The site on this glutaredoxin family protein from Sphingomonadales poses a mixed chemical problem. Methionine and proline offer nonpolar surface, lysine and arginine carry flexible positive charges, and exposed backbone offers hydrogen bonds with strict geometry. An antibody Fv must accommodate this mixture with a single set of loops. All structures and binding effects described here are computed predictions rather than measurements.

Target sequence: MMPATTPEILIYSTATCPDCRALKAWLTSRGLAWTEKDMSDPAIMAEAKMRTGVRVAPITLVGDQIFHGTFASQKPRLVEALGLADAV

Starting Fv: VH: EVQLVESGGDLVKPGGSLKLSCAASGFTFSNYLMSWVRQTPDKRLEWVATIPAYGNNTYYPDTVKGRFTISRDNAKNTLYLQMSSLKSEDTAMYYCTREGLLTSDSDPDLEYWGQGTSVTVSS VL: NIMMTQSPSSLAVSAGEKVTMNCKSSQSLFDSVYKKNYLAWYQQKPGQSPKLLIYWASKRASGVPDRFTGSGSGTDFTLTISSVQTEDLAVYYCHQDDETPSTTFGGGTKLEIK

Heavy- and light-chain residues carry the prefixes H: and L:, and target residues carry none. Numbering is sequential along each chain rather than by an antibody convention. Each mutant is built on, and compared with, the best design so far, called the working design.

The first mutant, H:A53T, replaces a CDR-H2 alanine that only grazes M50. Recognition of the target is predicted to be better, and the mutation is kept. Threonine packs against M50 and hydrogen-bonds to its backbone through both side chain and main chain, while neighbouring H:Y54 gains contacts with R51, L61 and G63. A small branched side chain bearing a hydroxyl appears to seat this loop.

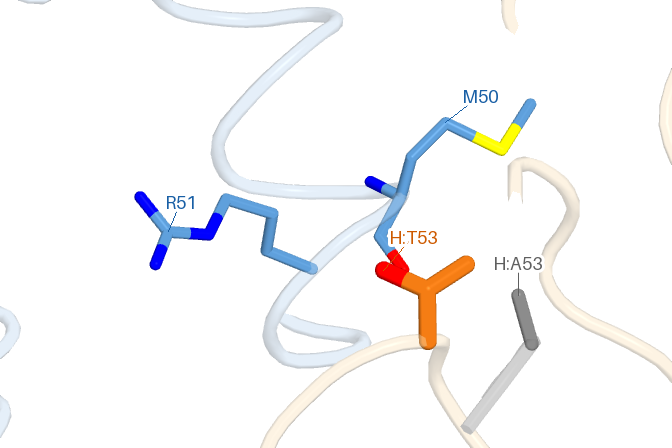
H:A53T with target M50 and R51, showing the old side chain in gray, the new one in orange and target residues in blue. Throughout, dashed lines are the polar contacts of just the one model drawn; a bond that most other predictions lack is treated as absent in the text.

The next mutant combines L:D31N, L:Y34F and L:T103S. Of the old residues, only L:Y34 steadily touches the target, bonding to the M39 backbone and packing on M39, S40, P42 and M45. The computed outcome is positive for binding, and all three are carried forward. L:F34 lies against S40, D41, P42 and M45, suggesting that the hydroxyl is dispensable. L:N31 skims R55, L:S103 remains out of contact, and L:E99 gains a backbone bond to R55. No single mutation can be credited.

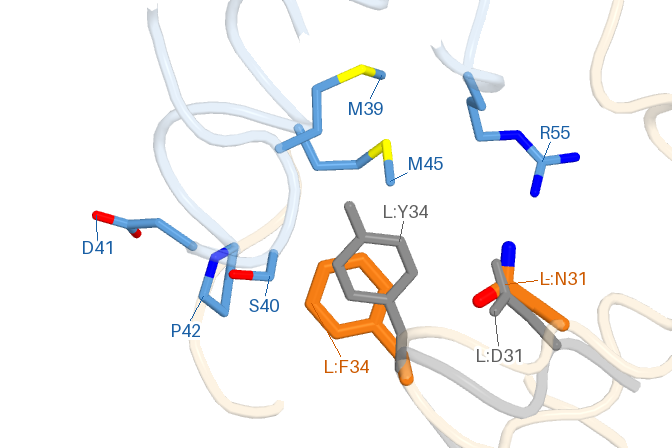
L:Y34F and L:D31N with target M39, S40, D41, P42, M45 and R55.

H:Y54R, L:D97G and L:D98F replace a tyrosine touching R51, L61, G63 and D64, an aspartate paired with K49, and an adjacent aspartate that, like it, bonds to R55 through its backbone. With these mutations the complex is expected to be less stable. H:R54 brings positive charge close to R51, L:G97 cannot form the salt bridge, and L:F98 scarcely reaches V56. Repulsion and lost pairing probably both contribute.

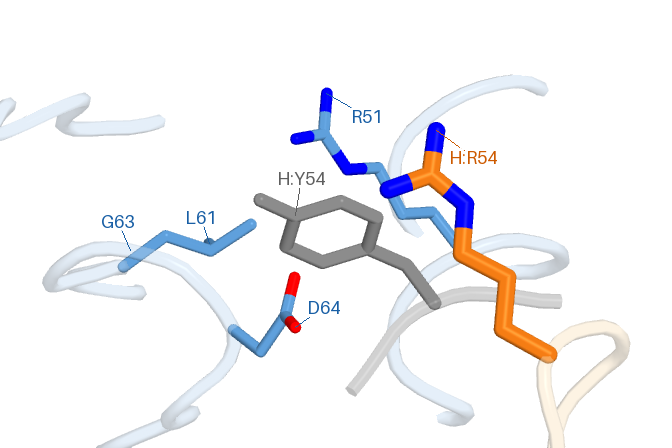
H:Y54R with target R51, L61, G63 and D64.

H:T53E, L:D97Q and L:P101E alter the contact with M50, the partner of K49, and a proline resting on G53 and V54. Given all three, the binder is predicted to bind far worse. No reliable pose emerges, so the cause cannot be read from contacts.

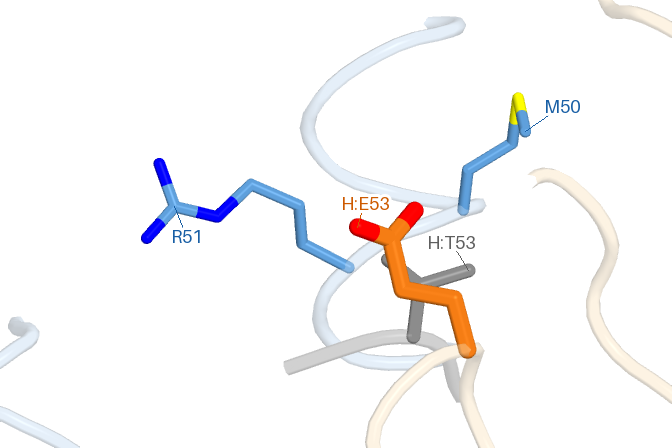
H:T53E with target M50 and R51.

H:E99D shortens a CDR-H3 glutamate that forms a salt bridge with K49. The modelled complex suggests that this loosens binding. The bridge nevertheless survives, L:D97 gains one with R55, and H:Y32 leaves M50. These shifts do not clearly explain the result.

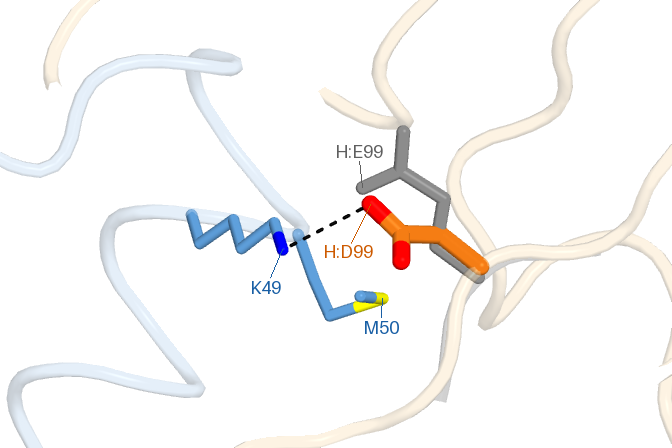
H:E99D with target K49 and M50.

H:Y54F, H:L101I, L:Y38G and L:D98I change the tyrosine bonded to G63, a leucine on M50, and a tyrosine and an aspartate that contact R55. Our model suggests that they greatly hinder recognition. H:F54 still packs but loses the G63 bond, while H:I101 stays on M50. L:G38 and L:I98 largely abandon R55, and L:E99 loses its backbone bond there, so a weakened hold on this arginine may be part of the cost.

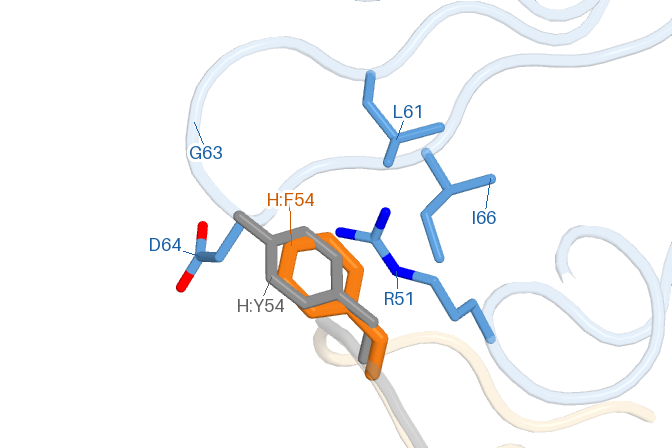
H:Y54F with target R51, L61, G63, D64 and I66.

H:T53A, H:L102F, L:F34L and L:Y38F affect, respectively, contacts with M50, with M45 and A46, with the surface around P42, and with R55. Predicted recognition is poorer in this mutant. H:F102 additionally reaches K49 and R55, and L:F38 stays on R55, but L:L34 covers only P42 and M45. H:A53 retains just the main-chain bond, and H:Y54 loses contacts with R51 and L61. These losses plausibly outweigh the added packing.

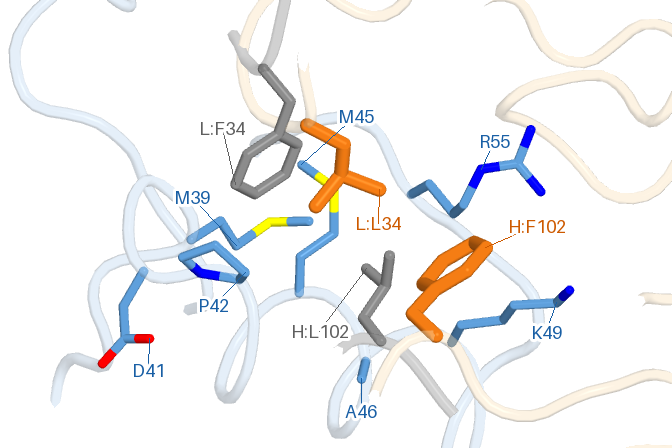
L:F34L and H:L102F with target M39, D41, P42, M45, A46, K49 and R55.

H:T53D exchanges the threonine that packs on and bonds to M50 for an acid. The computed effect on binding is negative. Aspartate keeps the packing and main-chain bond but loses the side-chain bond, probably because a carboxylate cannot donate hydrogen to a backbone carbonyl. H:Y54 also loses contacts with R51, L61 and G63.

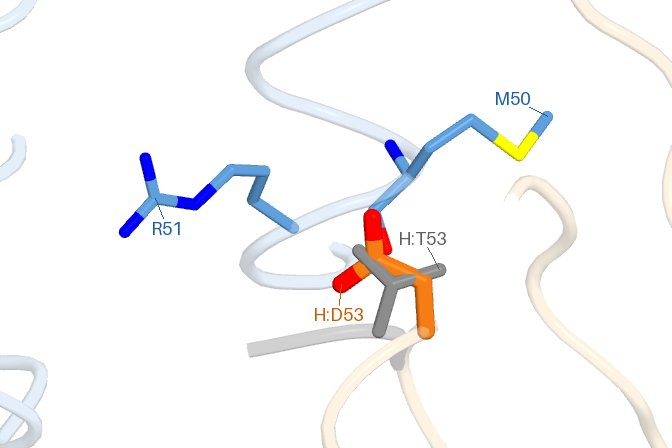
H:T53D with target M50 and R51.

H:T53S removes only the methyl group from the same threonine beside M50. The resulting complex is expected to be less stable. Serine preserves the hydrogen bonding but no longer packs on M50. Together with the aspartate mutant, this implies that hydroxyl and methyl both contribute.

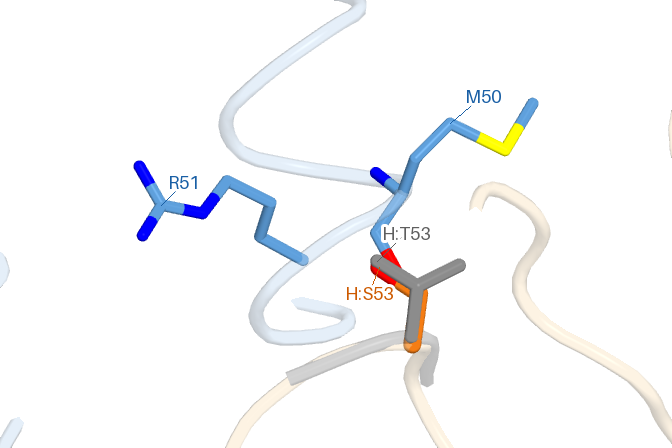
H:T53S with target M50 and R51.

H:T53W, H:Y54E, H:Y59L and L:D97W replace CDR-H2 residues bonded to the backbone of M50, R51, T52 and G63, along with the aspartate paired with K49. So modified, the binder is predicted to bind much worse. The model cannot place it with confidence, leaving crowding by the tryptophans and the loss of polar partners as conjectures.

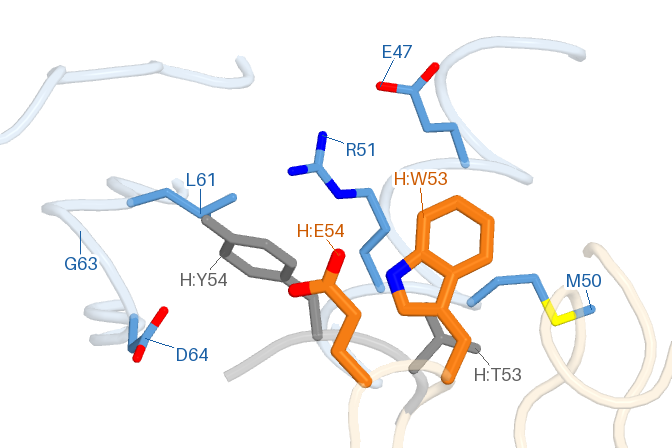
H:Y54E and H:T53W, superimposed on the earlier design's pose, with target E47, M50, R51, L61, G63 and D64.

H:T53S, H:E99D and L:Y38L together shorten side chains that contact M50, K49 and R55. Modelling points to looser binding. H:S53 again bonds without packing, H:D99 has no persistent contact, and L:L38 only brushes R55. The first two were each unfavourable alone, so the effect of the leucine is unresolved.

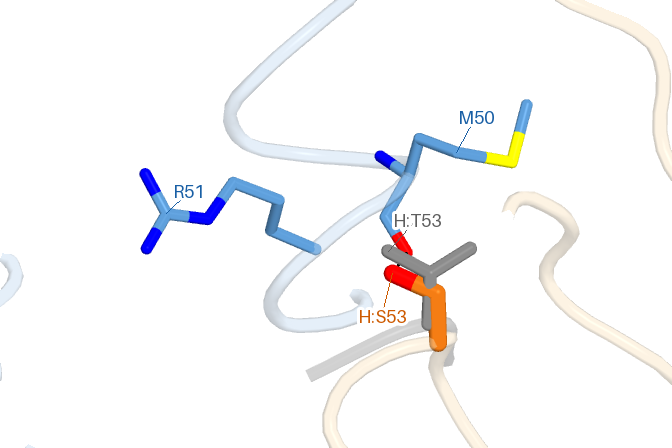
H:T53S with target M50 and R51.

H:L33Y, H:G55D, H:L101M and L:D97Y replace two leucines on M50, a glycine near D64 and I66, and the aspartate paired with K49. Our model suggests severely hindered recognition and yields no dependable pose. An acid placed near D64 could be repelled, but no contacts are available to test that idea.

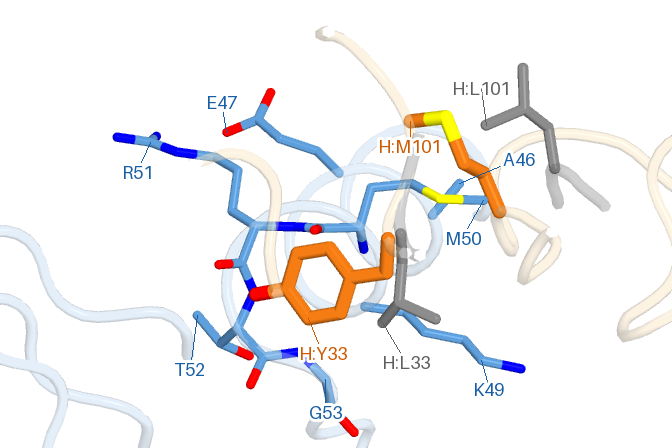
H:L33Y and H:L101M, superimposed on the earlier design's pose, with target A46, E47, K49, M50, R51, T52 and G53.

L:D97Y alone changes the CDR-L3 aspartate that pairs with K49 and bonds through its backbone to R55. Predicted recognition is far poorer. Tyrosine keeps the backbone bond but forfeits the salt bridge, and L:E99 loses its hold on R55 and V56. The carboxylate probably both balances the positive charge and helps position the loop.

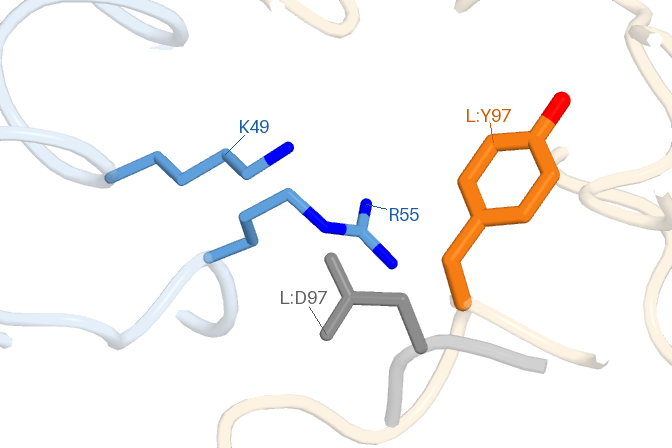
L:D97Y with target K49 and R55.

Another mutant combines H:E99D, H:L102Y, L:Y38L and L:E99D. The old residues respectively pair with K49, pack on M45 and A46, lie against R55, and contact R55 and V56. The computed outcome is positive for binding, and all four enter the working design. H:D99, H:Y102 and L:L38 make only marginal contact, whereas L:D99 keeps its predecessor's contacts and adds a salt bridge with R55. L:D97 now pairs with both K49 and R55. This concentration of charge pairs in CDR-L3 may explain the gain, and why H:E99D is now tolerated, although the mutations are not separated.

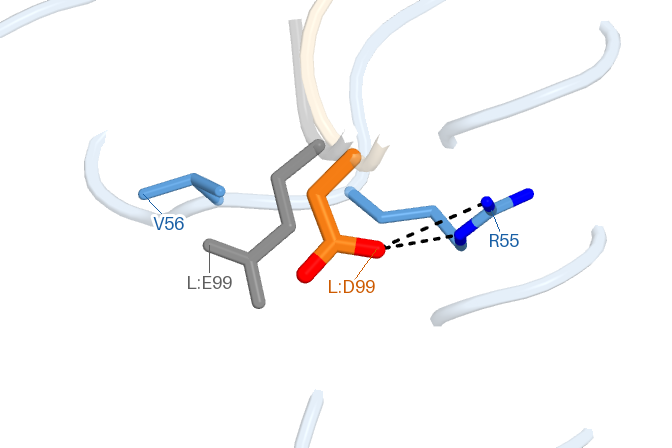
L:E99D with target R55 and V56.

L:L38E puts an acid in place of the leucine at the fringe of R55. The complex is expected to be much less stable. Glutamate does form a salt bridge with R55, but L:D97 loses both its bridge and its backbone bond to that residue. The new acid seems to compete for an arginine that already has partners.

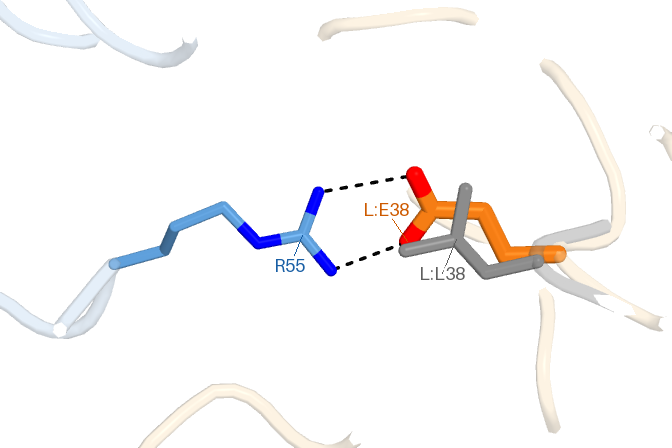
L:L38E with target R55.

H:N56F, H:S104Y and L:D97G replace an asparagine bonded backbone to backbone with D64, a serine grazing A43 and A46, and the aspartate bridging K49 and R55. Given these, the binder is predicted to bind far worse. H:F56 packs on D64 without the bond, H:Y104 meets P42, and H:Y54 loses contacts with R51, L61 and G63. L:G97 forms no salt bridge, although H:D99 takes up K49. The new aromatic packing apparently fails to replace the polar network.

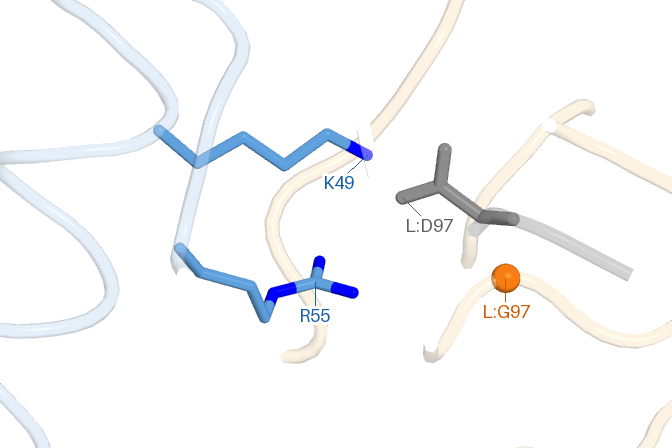
L:D97G with target K49 and R55.

H:T53L, L:F34V and L:T100N change the threonine on M50, the ring over P42, M45 and A46, and a threonine just touching G53. The modelled complex suggests much looser binding. L:N100 gains bonds to the backbone of G53 and R55, but L:V34 hardly reaches P42, H:L53 packs without hydrogen bonding, and H:Y54 loses contacts with R51 and L61. Weakening both CDR-H2 and CDR-L1 probably outweighs the new bonds.

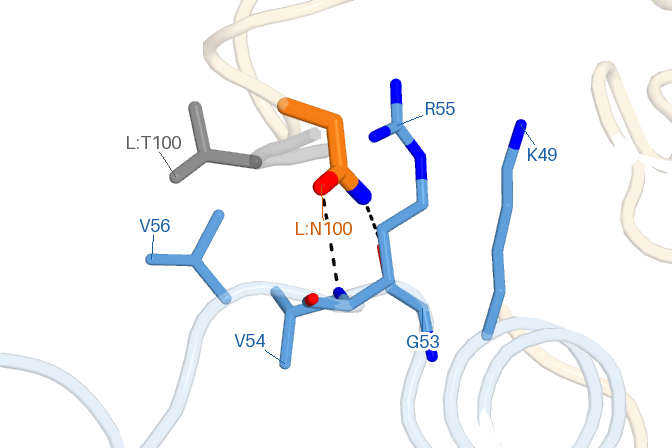
L:T100N with target K49, G53, V54, R55 and V56.

The best design overall carries H:A53T, H:E99D, H:L102Y, L:D31N, L:Y34F, L:Y38L, L:E99D and L:T103S. It is predicted to bind far better than the starting Fv, and its interface is modelled with confidence.

Final Fv: VH: EVQLVESGGDLVKPGGSLKLSCAASGFTFSNYLMSWVRQTPDKRLEWVATIPTYGNNTYYPDTVKGRFTISRDNAKNTLYLQMSSLKSEDTAMYYCTRDGLYTSDSDPDLEYWGQGTSVTVSS VL: NIMMTQSPSSLAVSAGEKVTMNCKSSQSLFNSVFKKNLLAWYQQKPGQSPKLLIYWASKRASGVPDRFTGSGSGTDFTLTISSVQTEDLAVYYCHQDDDTPSSTFGGGTKLEIK

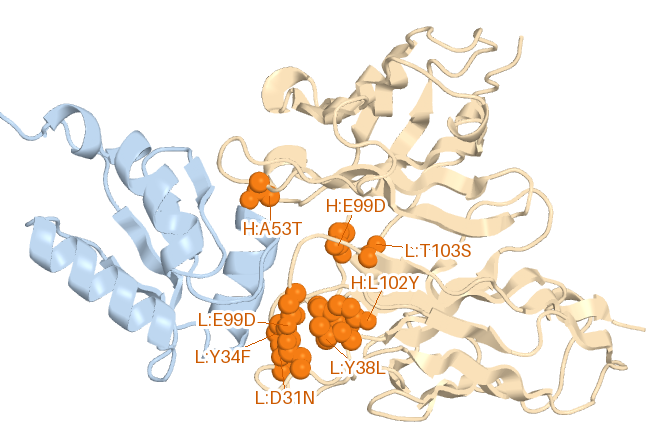
The final complex, with the target in pale blue, the binder in pale orange and side chains that differ from the start as orange spheres.

The predictions favour a binder that engages three regions. Along M50 to T52 and the nearby L61 to I66 segment, CDR-H2 supplies backbone-directed hydrogen bonds. Threonine suits H:53 because it both bonds and packs, supported by tyrosines at H:54 and H:59 and asparagines at H:56 and H:57. At K49 and R55, the predictions favour the short acids of CDR-L3, most clearly L:D97, accompanied by L:D98 and L:D99. Over P42, M45 and A46, they favour a broad nonpolar side chain such as L:F34, though that evidence comes only from combined mutations. They disfavour losing the hydroxyl or methyl at H:53, removing the charge at L:97, and adding a competing acid at L:38. Less certainly, they also disfavour positive charge beside R51 and smaller side chains at L:34.